Nanobody mutations against the loader and inhibitor of G40P protein

The surface that the binder covered on its target, the loader and inhibitor of G40P protein, was formed by several helices and the loops beside them. It was rich in aspartate and glutamate, with aromatic side chains and a proline set among the charges.

Target sequence: MDSTEIISQLIQRRKDLHPDDPAIQEIWNEMVEVLKDNEEKTISLFNSSSKEELYWLSEIFEDLSFEFQSKKLIDCLLELQEKSPDIDMEDDILYAKESMNNDQ

Starting nanobody (VHH) sequence: QLQLVESGGGLVQAGGSLRLSCTASGSYHELGWFRQGPGKEREFVAVIGRKGDGTYYVDSVKGRFTISRDNAKNTLYLQMNSLKSEDTAVYYCAALTRRFGQIIRYWGKGTRVTVSS

A model of the two together, with the target as the first chain:
Amino acid sequence: MDSTEIISQLIQRRKDLHPDDPAIQEIWNEMVEVLKDNEEKTISLFNSSSKEELYWLSEIFEDLSFEFQSKKLIDCLLELQEKSPDIDMEDDILYAKESMNNDQ
Amino acid sequence: QLQLVESGGGLVQAGGSLRLSCTASGSYHELGWFRQGPGKEREFVAVIGRKGDGTYYVDSVKGRFTISRDNAKNTLYLQMNSLKSEDTAVYYCAALTRRFGQIIRYWGKGTRVTVSS
């Protein structure tokens, strides 16, 4: 199954859960596992995602930044924020930037 | 720093109503209410989603409690109607967010609600 299709299915499962549901953490972990080994596919996915998809994907920006330790990813996220300033992801992007500073 | 300040608790007769308020210093978190009755663990009551839509309630309060928020005032509300003695508890405002794959809950100090019969 294509990683894009897997992520789309995980987003649908996330949307349907109560915000305090412990299953959310499992969904976040699965999203990170699908994406963490291929930065370029991850960036491509983010750039082709809808605003709604980005809203949900923003929940794992910090984890992916920790995994990739990549300024390229951060630049991608900042461009997405400029394109869609109405999405509530400003803190998630800040946290992604902070997790690069923690690799020492 | 995130701060959550509850108000509106008090003594009320069964069948009565109360409206709880919570002022949040940051308005970007998902917000909710939890409660802790005497000798019990803290339990979920209601939450409102990050997009400003989607409300969820524990079954025992559905139809009686309404969660809402006023973005202009950075304030979360819980309207509690048809109160019962089992609703007696300390009610906590909560902000729900995520860091490093963990759901993180920030709590206020709580406001006491006592329902007498």

Every structure here was computed, and every statement about binding came from assessing those predicted interfaces rather than from measurement. Residues are numbered sequentially along each chain, not by an antibody scheme, and belong to the binder unless marked as the target's. Each mutant was made from the running best and compared with it. At first this was the starting design, which had no reliable placement on the target.

1. The mutant carrying Tyr56Leu, Phe100Tyr and Gly101Ser ranked worse than the starting design. It exchanged one aromatic ring for a branched side chain, added a hydroxyl to another and replaced a flexible glycine. Neither design could be placed with confidence, so contacts could not explain the difference.

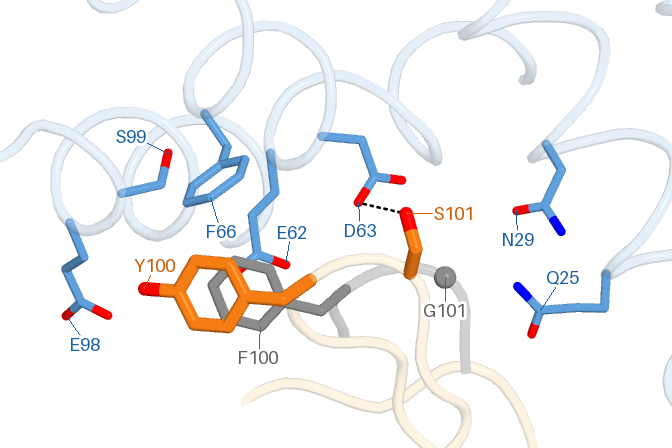
Phe100Tyr and Gly101Ser near target Gln25, Glu62, Asp63 and Phe66, with old side chains in gray, new ones in orange and target residues in blue. In every panel, a dashed line is a polar contact in that particular model; the description keeps to bonds found in a majority of the models.

2. Ile103His was predicted to bind worse. A branched, hydrophobic side chain gave way to a polar ring, which may have suited the position less well, but there was no dependable pose before or after to support that reading.

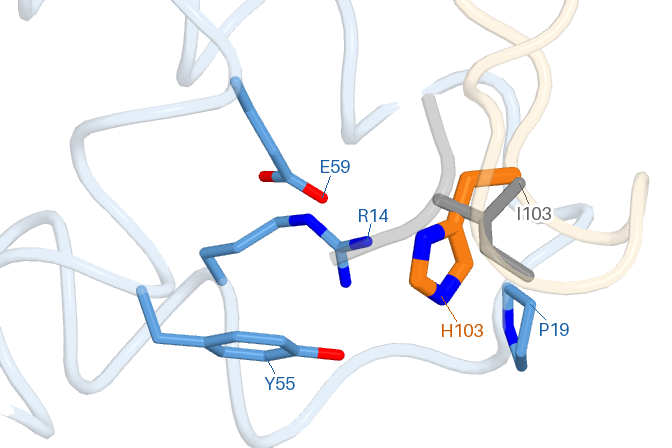
Ile103His with target Arg14, Pro19, Tyr55 and Glu59, the old binder laid onto the new pose.

3. Gln102Asp also ranked worse, leaving the starting design as the running best. The mutation shortened the side chain and gave it a negative charge. With the binder's placement still uncertain, no particular contact could be blamed.

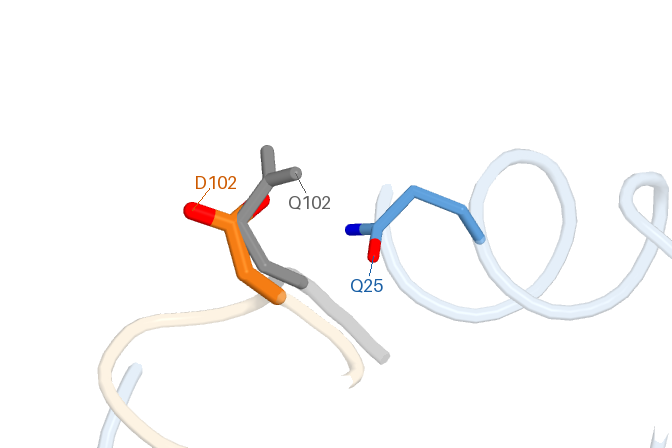
Gln102Asp shown with target Gln25.

4. With Gly49Asp, the nanobody was predicted to bind better, and this mutant became the running best. The binder now took a well-defined pose, although Asp49 only grazed target Tyr55. So light a contact did not explain the gain. One possibility is that replacing glycine restricted the local backbone and helped to position its neighbours.

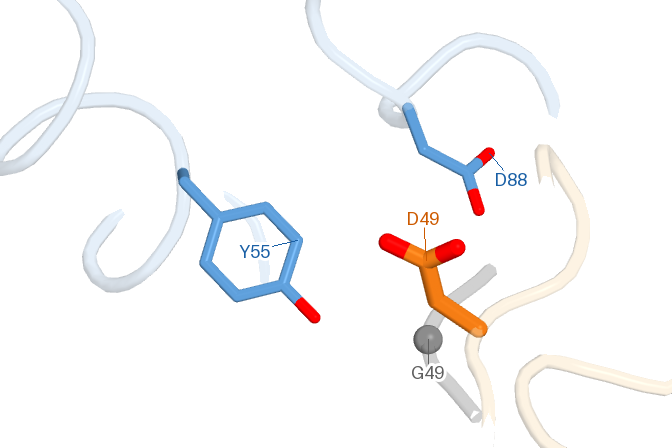
Gly49Asp with target Tyr55 and Asp88, the old binder superimposed on the new pose.

5. Together, His29Tyr, Gly101Thr and Gln102Val ranked far worse. In the running best, His29 formed a hydrogen bond with target Asp92, the backbone of Gly101 formed one with target Asp63, and Gln102 brushed target Gln25 and Trp28. The mutant could no longer be placed reliably. Either hydrogen bond might have been disturbed, but the effects of the three mutations could not be separated.

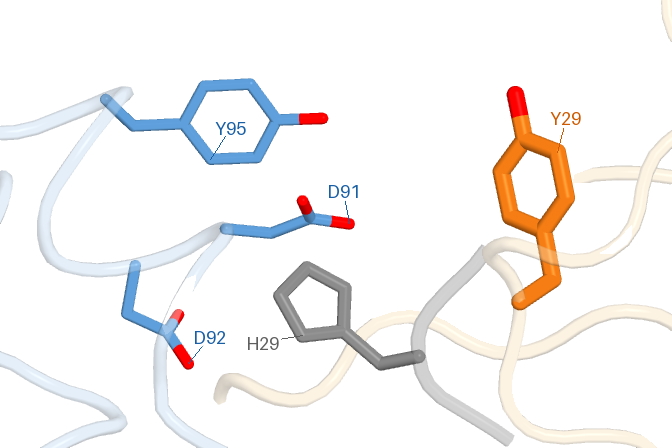
His29Tyr near target Asp91, Asp92 and Tyr95, the mutant laid onto the earlier design's pose.

6. The combination of Phe100Leu, Gly101Thr and Arg105Glu was predicted to bind far worse, and its pose was uncertain. Phe100 had rested against target Glu62 and Phe66, while the backbone at positions 100 and 101 had hydrogen-bonded to target Glu62 and Asp63, respectively. Arg105 had formed a salt bridge with target Asp20 and bonded to its backbone. Glutamate could have repelled that aspartate, and threonine could have distorted the binder's loop, though neither effect was isolated.

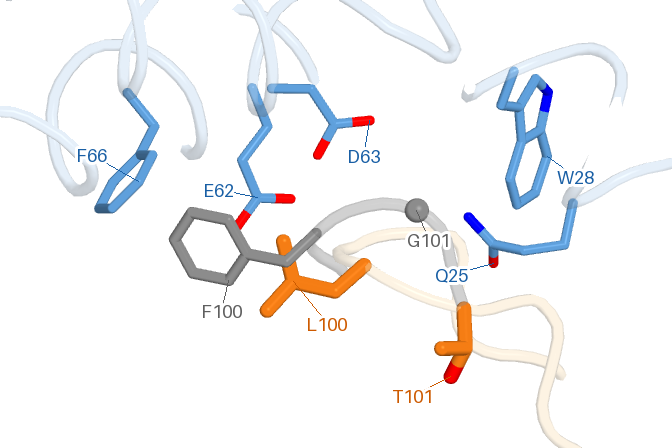
Phe100Leu and Gly101Thr among target Gln25, Trp28, Glu62, Asp63 and Phe66.

7. A mutant with Arg50Ser, Lys51Ser and Tyr56Arg ranked far worse. Arg50 had made salt bridges with target Asp88 and Asp91, Lys51 had lain against target Asp88 and bonded to the backbone of target Asp86, and Tyr56 had covered target His18 and Pro19. No clear pose remained. Serines would lack the reach and charge of the two basic residues, and arginine would be a poor substitute for an aromatic ring against proline; any of these changes might have contributed.

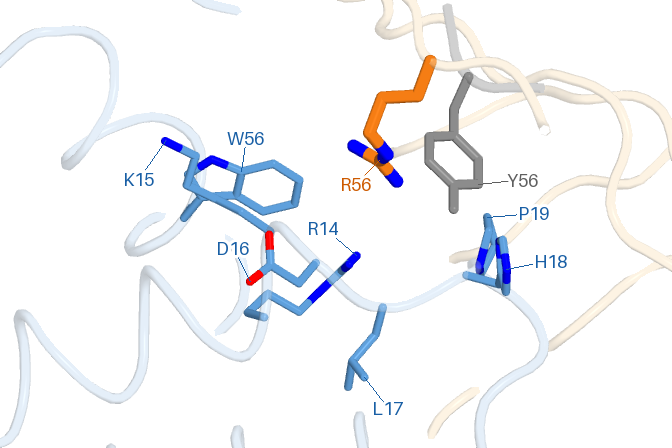
Tyr56Arg beside the target stretch from Arg14 to Pro19 and target Trp56.

8. Ser27Tyr, Arg50Asn and Ile103Tyr gave a mutant that was predicted to bind worse and had no settled placement. Besides the Arg50 salt bridges, the affected contacts were a hydrogen bond from Ser27 to target Tyr95 and those of Ile103, which sat against target Gln25 and Trp28 and bonded to that glutamine through its backbone. The larger tyrosines may have fitted poorly, but the cause stayed unresolved.

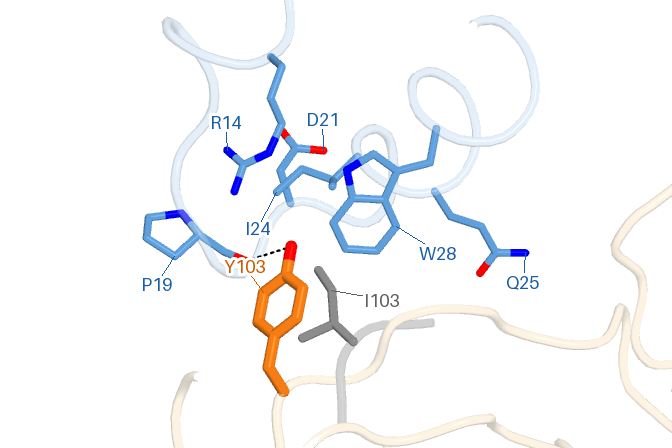
Ile103Tyr with target Pro19, Ile24, Gln25 and Trp28.

9. On its own, Ile103Leu ranked far worse. The pose in which Ile103 met target Gln25 and Trp28 was no longer predicted with confidence. Leucine matches isoleucine in size and is similarly hydrophobic, but it branches one carbon farther from the backbone. Taken with the histidine and tyrosine mutants, this suggested that the position depended on isoleucine's particular shape.

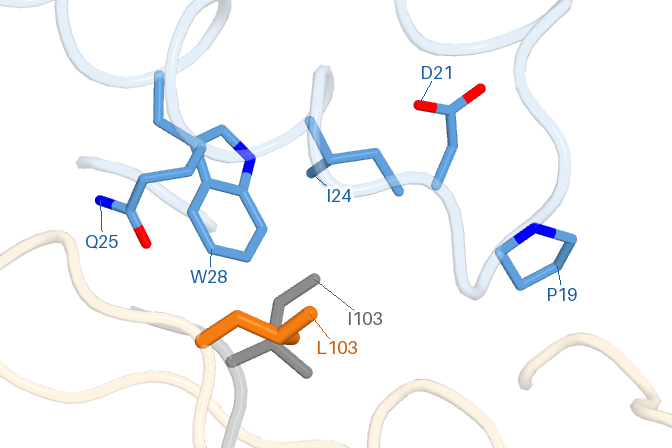
Ile103Leu near target Pro19, Asp21, Ile24, Gln25 and Trp28.

10. The pair His29Lys and Gly54Lys was predicted to bind far better and was carried forward. Where His29 had hydrogen-bonded to target Asp92, Lys29 formed a salt bridge with it, lay along target Tyr55 and Asp88, and bonded to the latter's backbone. Position 54, previously without a steady contact, now leaned on target Tyr55 and Trp56. Lysine plausibly suited this patch because its charged tip can pair with acids while its carbon chain rests on rings, although neither mutation could be credited alone. Elsewhere, Tyr56 gained contacts with target Lys15 and Leu17, and a backbone hydrogen bond to target Gln25 passed from Ile103 to Gly101. Ser27 lost its bond to target Tyr95, and Lys51 its packing against target Asp88.

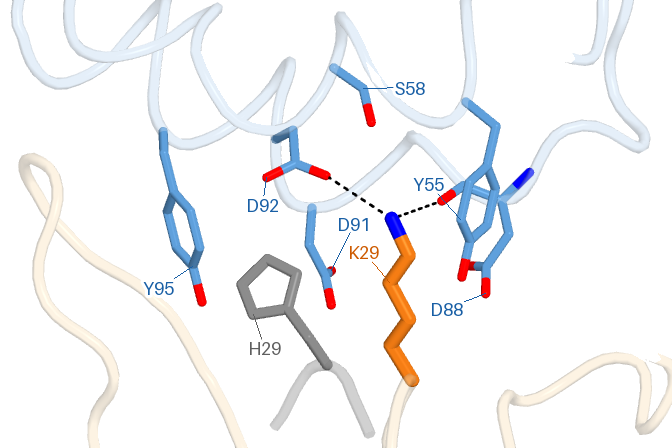
His29Lys with target Tyr55, Asp88, Asp91 and Asp92.

11. Lys29Phe, Gly52Ser and Arg98Lys ranked better as a set, giving a new running best in a shifted pose. Position 29 left target Tyr55, Asp88 and Asp92, and its new ring settled against target Pro19 and Trp28, both natural partners for an aromatic group. Ser52 reached target Trp56, where glycine had made no lasting contact. Like Arg98, Lys98 lay against target Trp28, but its salt bridge went to target Asp63 instead of Asp92, and it bonded to the backbone of target Glu59, a residue the arginine had rested on. Ser27 gained contacts with target Asp91, Asp92 and Tyr95, and Glu30 moved away from the like charge of target Glu59, while Phe34 and Phe44 lost touch with target Asp20 and His18, respectively. The gain may have come from this rearrangement as a whole.

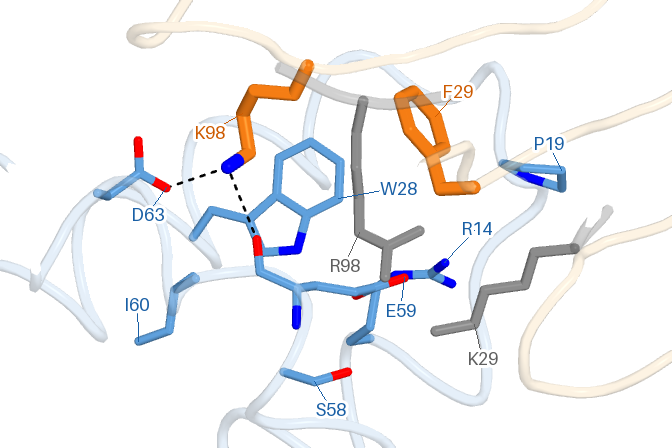
Arg98Lys and Lys29Phe with target Pro19, Trp28, Glu59 and Asp63.

12. When Tyr56Asn was combined with Lys98Ile, the mutant was predicted to bind far worse and lost its defined pose. Asparagine removed the ring that had covered target His18 and Pro19. Isoleucine might still have touched target Trp28, but it lacked the charged tip that lysine had offered to target Asp63 and the backbone of target Glu59. Either loss could have accounted for the result.

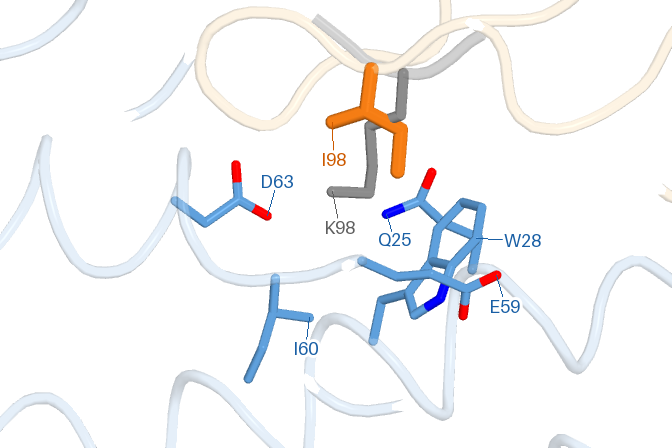
Lys98Ile among target Trp28, Glu59, Ile60 and Asp63.

13. The single mutation Gly101Thr ranked far worse. Gly101 had made a backbone hydrogen bond to target Gln25, whereas the mutant had no trustworthy pose. Glycine allows turns and close approaches that a side chain hinders, and the loop probably relied on this. That reading also fitted the earlier mutants with serine or threonine here.

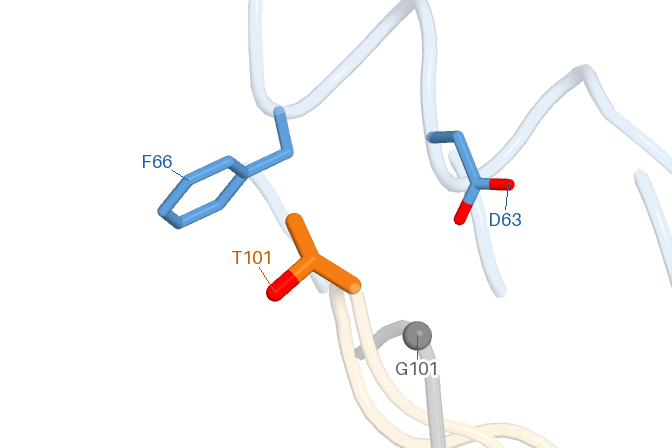
Gly101Thr beside target Asp63 and Phe66.

14. Arg105Gln ranked about the same as the running best and was not kept. The salt bridge to target Asp20 disappeared, and glutamine found no regular partner. The bridge therefore seemed to contribute little, as often happens when water competes for a pair of surface charges.

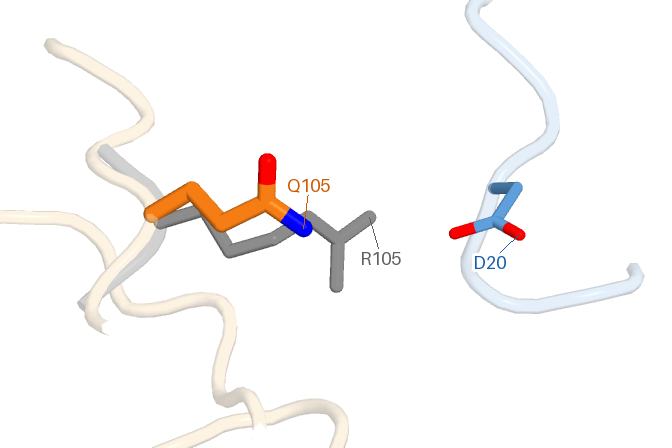
Arg105Gln shown with target Asp20.

15. With Phe29Trp and Arg105Tyr, the nanobody was predicted to bind far worse, and its placement became unreliable. Phe29 had fitted against target Pro19 and Trp28, and Arg105 had paired with target Asp20. Since glutamine had been tolerated at position 105, the missing salt bridge was an unlikely explanation by itself. Poor accommodation of one or both new rings was more plausible.

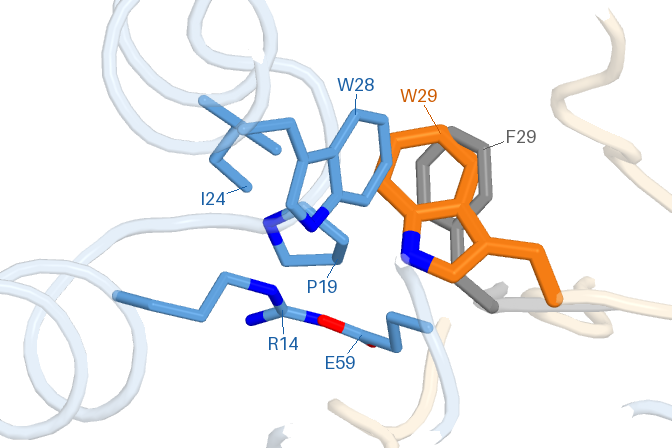
Phe29Trp near target Arg14, Pro19, Ile24 and Trp28, the mutant superimposed on the earlier design's pose.

16. The mutant bearing Glu30Ser, Arg50Gly and Phe100Leu was predicted to bind better and became the running best. Glu30 had touched target Pro19 while holding its negative charge near target Asp20; Ser30 kept the proline contact and hydrogen-bonded to the aspartate. Gly50 only skimmed target Tyr55, giving up a backbone bond to it and the salt bridges to target Asp88 and Asp91. Leu100 preserved the backbone bond to target Glu62 and the packing against target Glu62 and Phe66, but no longer reached target Ser99. Phe44 and Val47 gained contacts with target His18 and Pro19, respectively, Phe29 left that proline, and Ser27 moved its hydrogen bond from target Asp92 to Asp91. Relief of repulsion at position 30 was a plausible contributor, though it was not tested alone.

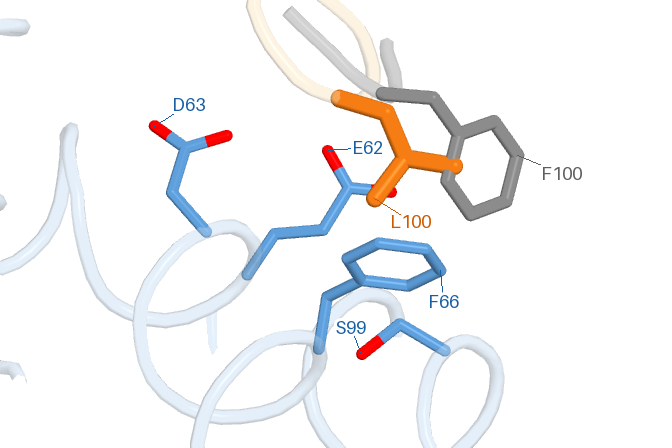
Phe100Leu with target Glu62, Asp63, Phe66 and Ser99.

17. Ile103Leu, made in this new background, again ranked far worse. Isoleucine had touched both target Gln25 and Trp28, while leucine kept only the tryptophan. Ser30 lost its hydrogen bond to target Asp20, and Phe29 gained packing against target Arg14, Pro19 and Ile24. The altered branching appeared to have changed the fit of the surrounding interface in a way that the added contacts did not make up for.

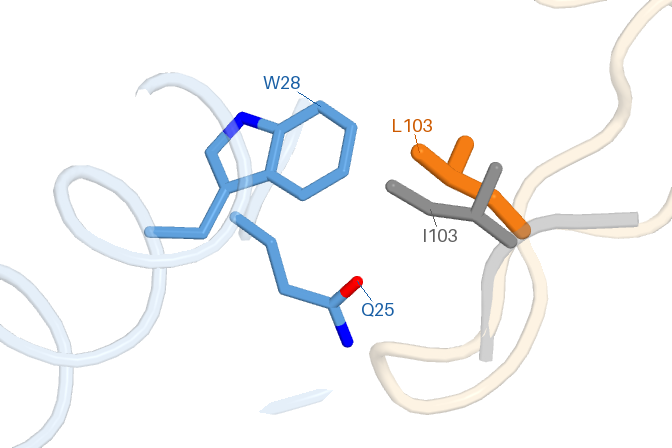
Ile103Leu beside target Gln25 and Trp28.

18. Lys51Arg, Leu96Glu and Gly101Thr together ranked worse. Arg51 retained lysine's contacts with target Tyr55, Trp56, Ser58, Glu59 and Asp92, and added a salt bridge with that glutamate, but lost the hydrogen bonds to the tyrosine. Leu96 had rested against target Asp20, where Glu96 now placed a like charge. Thr101 kept the backbone bond to target Gln25 but not the one to target Asp63. The repulsion and lost bonds may have outweighed the new salt bridge.

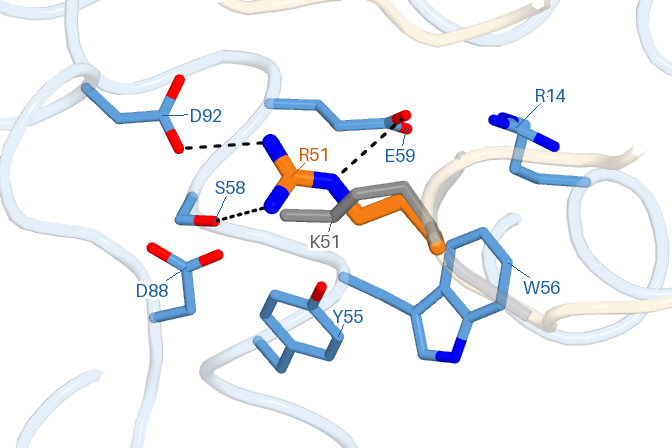
Lys51Arg among target Tyr55, Trp56, Ser58, Glu59 and Asp92.

19. Ser30Tyr was predicted to bind worse, so serine stayed. Tyrosine lay against target Pro19 and Asp20 without serine's hydrogen bond to the aspartate. Phe44 parted from target His18 and Leu96 from target Asp20, while the Ser27 hydrogen bond moved back from target Asp91 to Asp92. The bulky ring may have held this target loop away from its other partners.

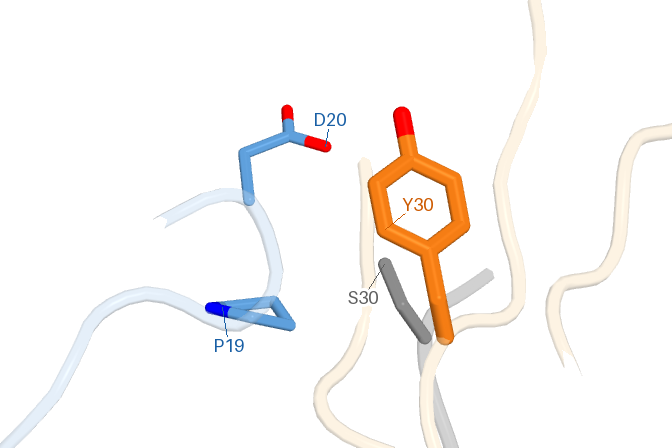
Ser30Tyr next to target Pro19 and Asp20.

The best design overall was mutant 16, which ranked far better than the start and had a confidently predicted interface. It differed from the starting nanobody by His29Phe, Glu30Ser, Gly49Asp, Arg50Gly, Gly52Ser, Gly54Lys, Arg98Lys and Phe100Leu.

Final sequence: QLQLVESGGGLVQAGGSLRLSCTASGSYFSLGWFRQGPGKEREFVAVIDGKSDKTYYVDSVKGRFTISRDNAKNTLYLQMNSLKSEDTAVYYCAALTKRLGQIIRYWGKGTRVTVSS

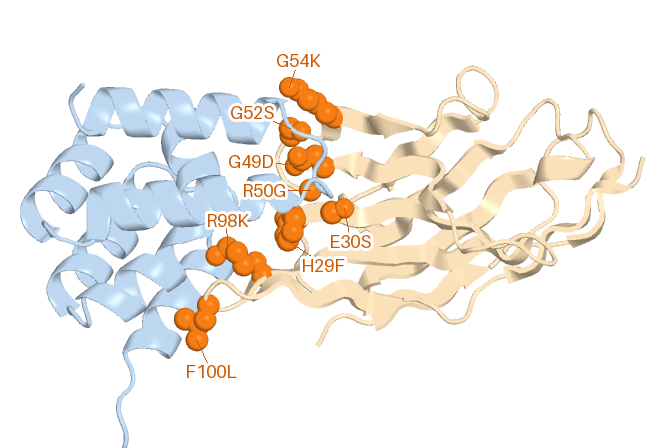
The whole final complex, with the target in pale blue, the binder in pale orange and the side chains that differ from the start as orange spheres.

On the target's acidic helices, the predictions favored long, basic side chains that could both pack and pair charges. Lys51 lay across target Tyr55, Trp56 and Glu59 and paired with target Asp92. Lys98 joined target Trp28 and Asp63, and Arg99, which was never varied, paired with target Glu62 and Glu98. In the final pose, Lys54 met target Asp16, while Asp49 supplied the opposite charge for target Arg14. Not every salt bridge appeared necessary: that of Arg105 could be removed with little change, and those of Arg50 were lost in a mutant that ranked better.

Around target Trp28, the predictions favored closely fitting hydrophobic groups, with phenylalanine at position 29 and, most clearly, isoleucine at 103. Glycine was preferred at 101, where the backbone bonded to target Gln25 and Asp63, whereas either leucine or phenylalanine at 100 could cover target Phe66. The target loop from His18 to Asp20 was best matched by the ring of Tyr56, nonpolar support from Phe44, Val47 and Leu96, and a small, uncharged hydrogen-bond donor at position 30.

The mutations most clearly disfavored, each tested alone, were threonine at 101, leucine or histidine at 103, aspartate at 102 and tyrosine at 30. On the weaker evidence of combined mutations, the predictions also favored keeping Tyr56 and a basic residue at 98, and keeping acidic side chains at positions 30, 96 and 105 away from target Asp20.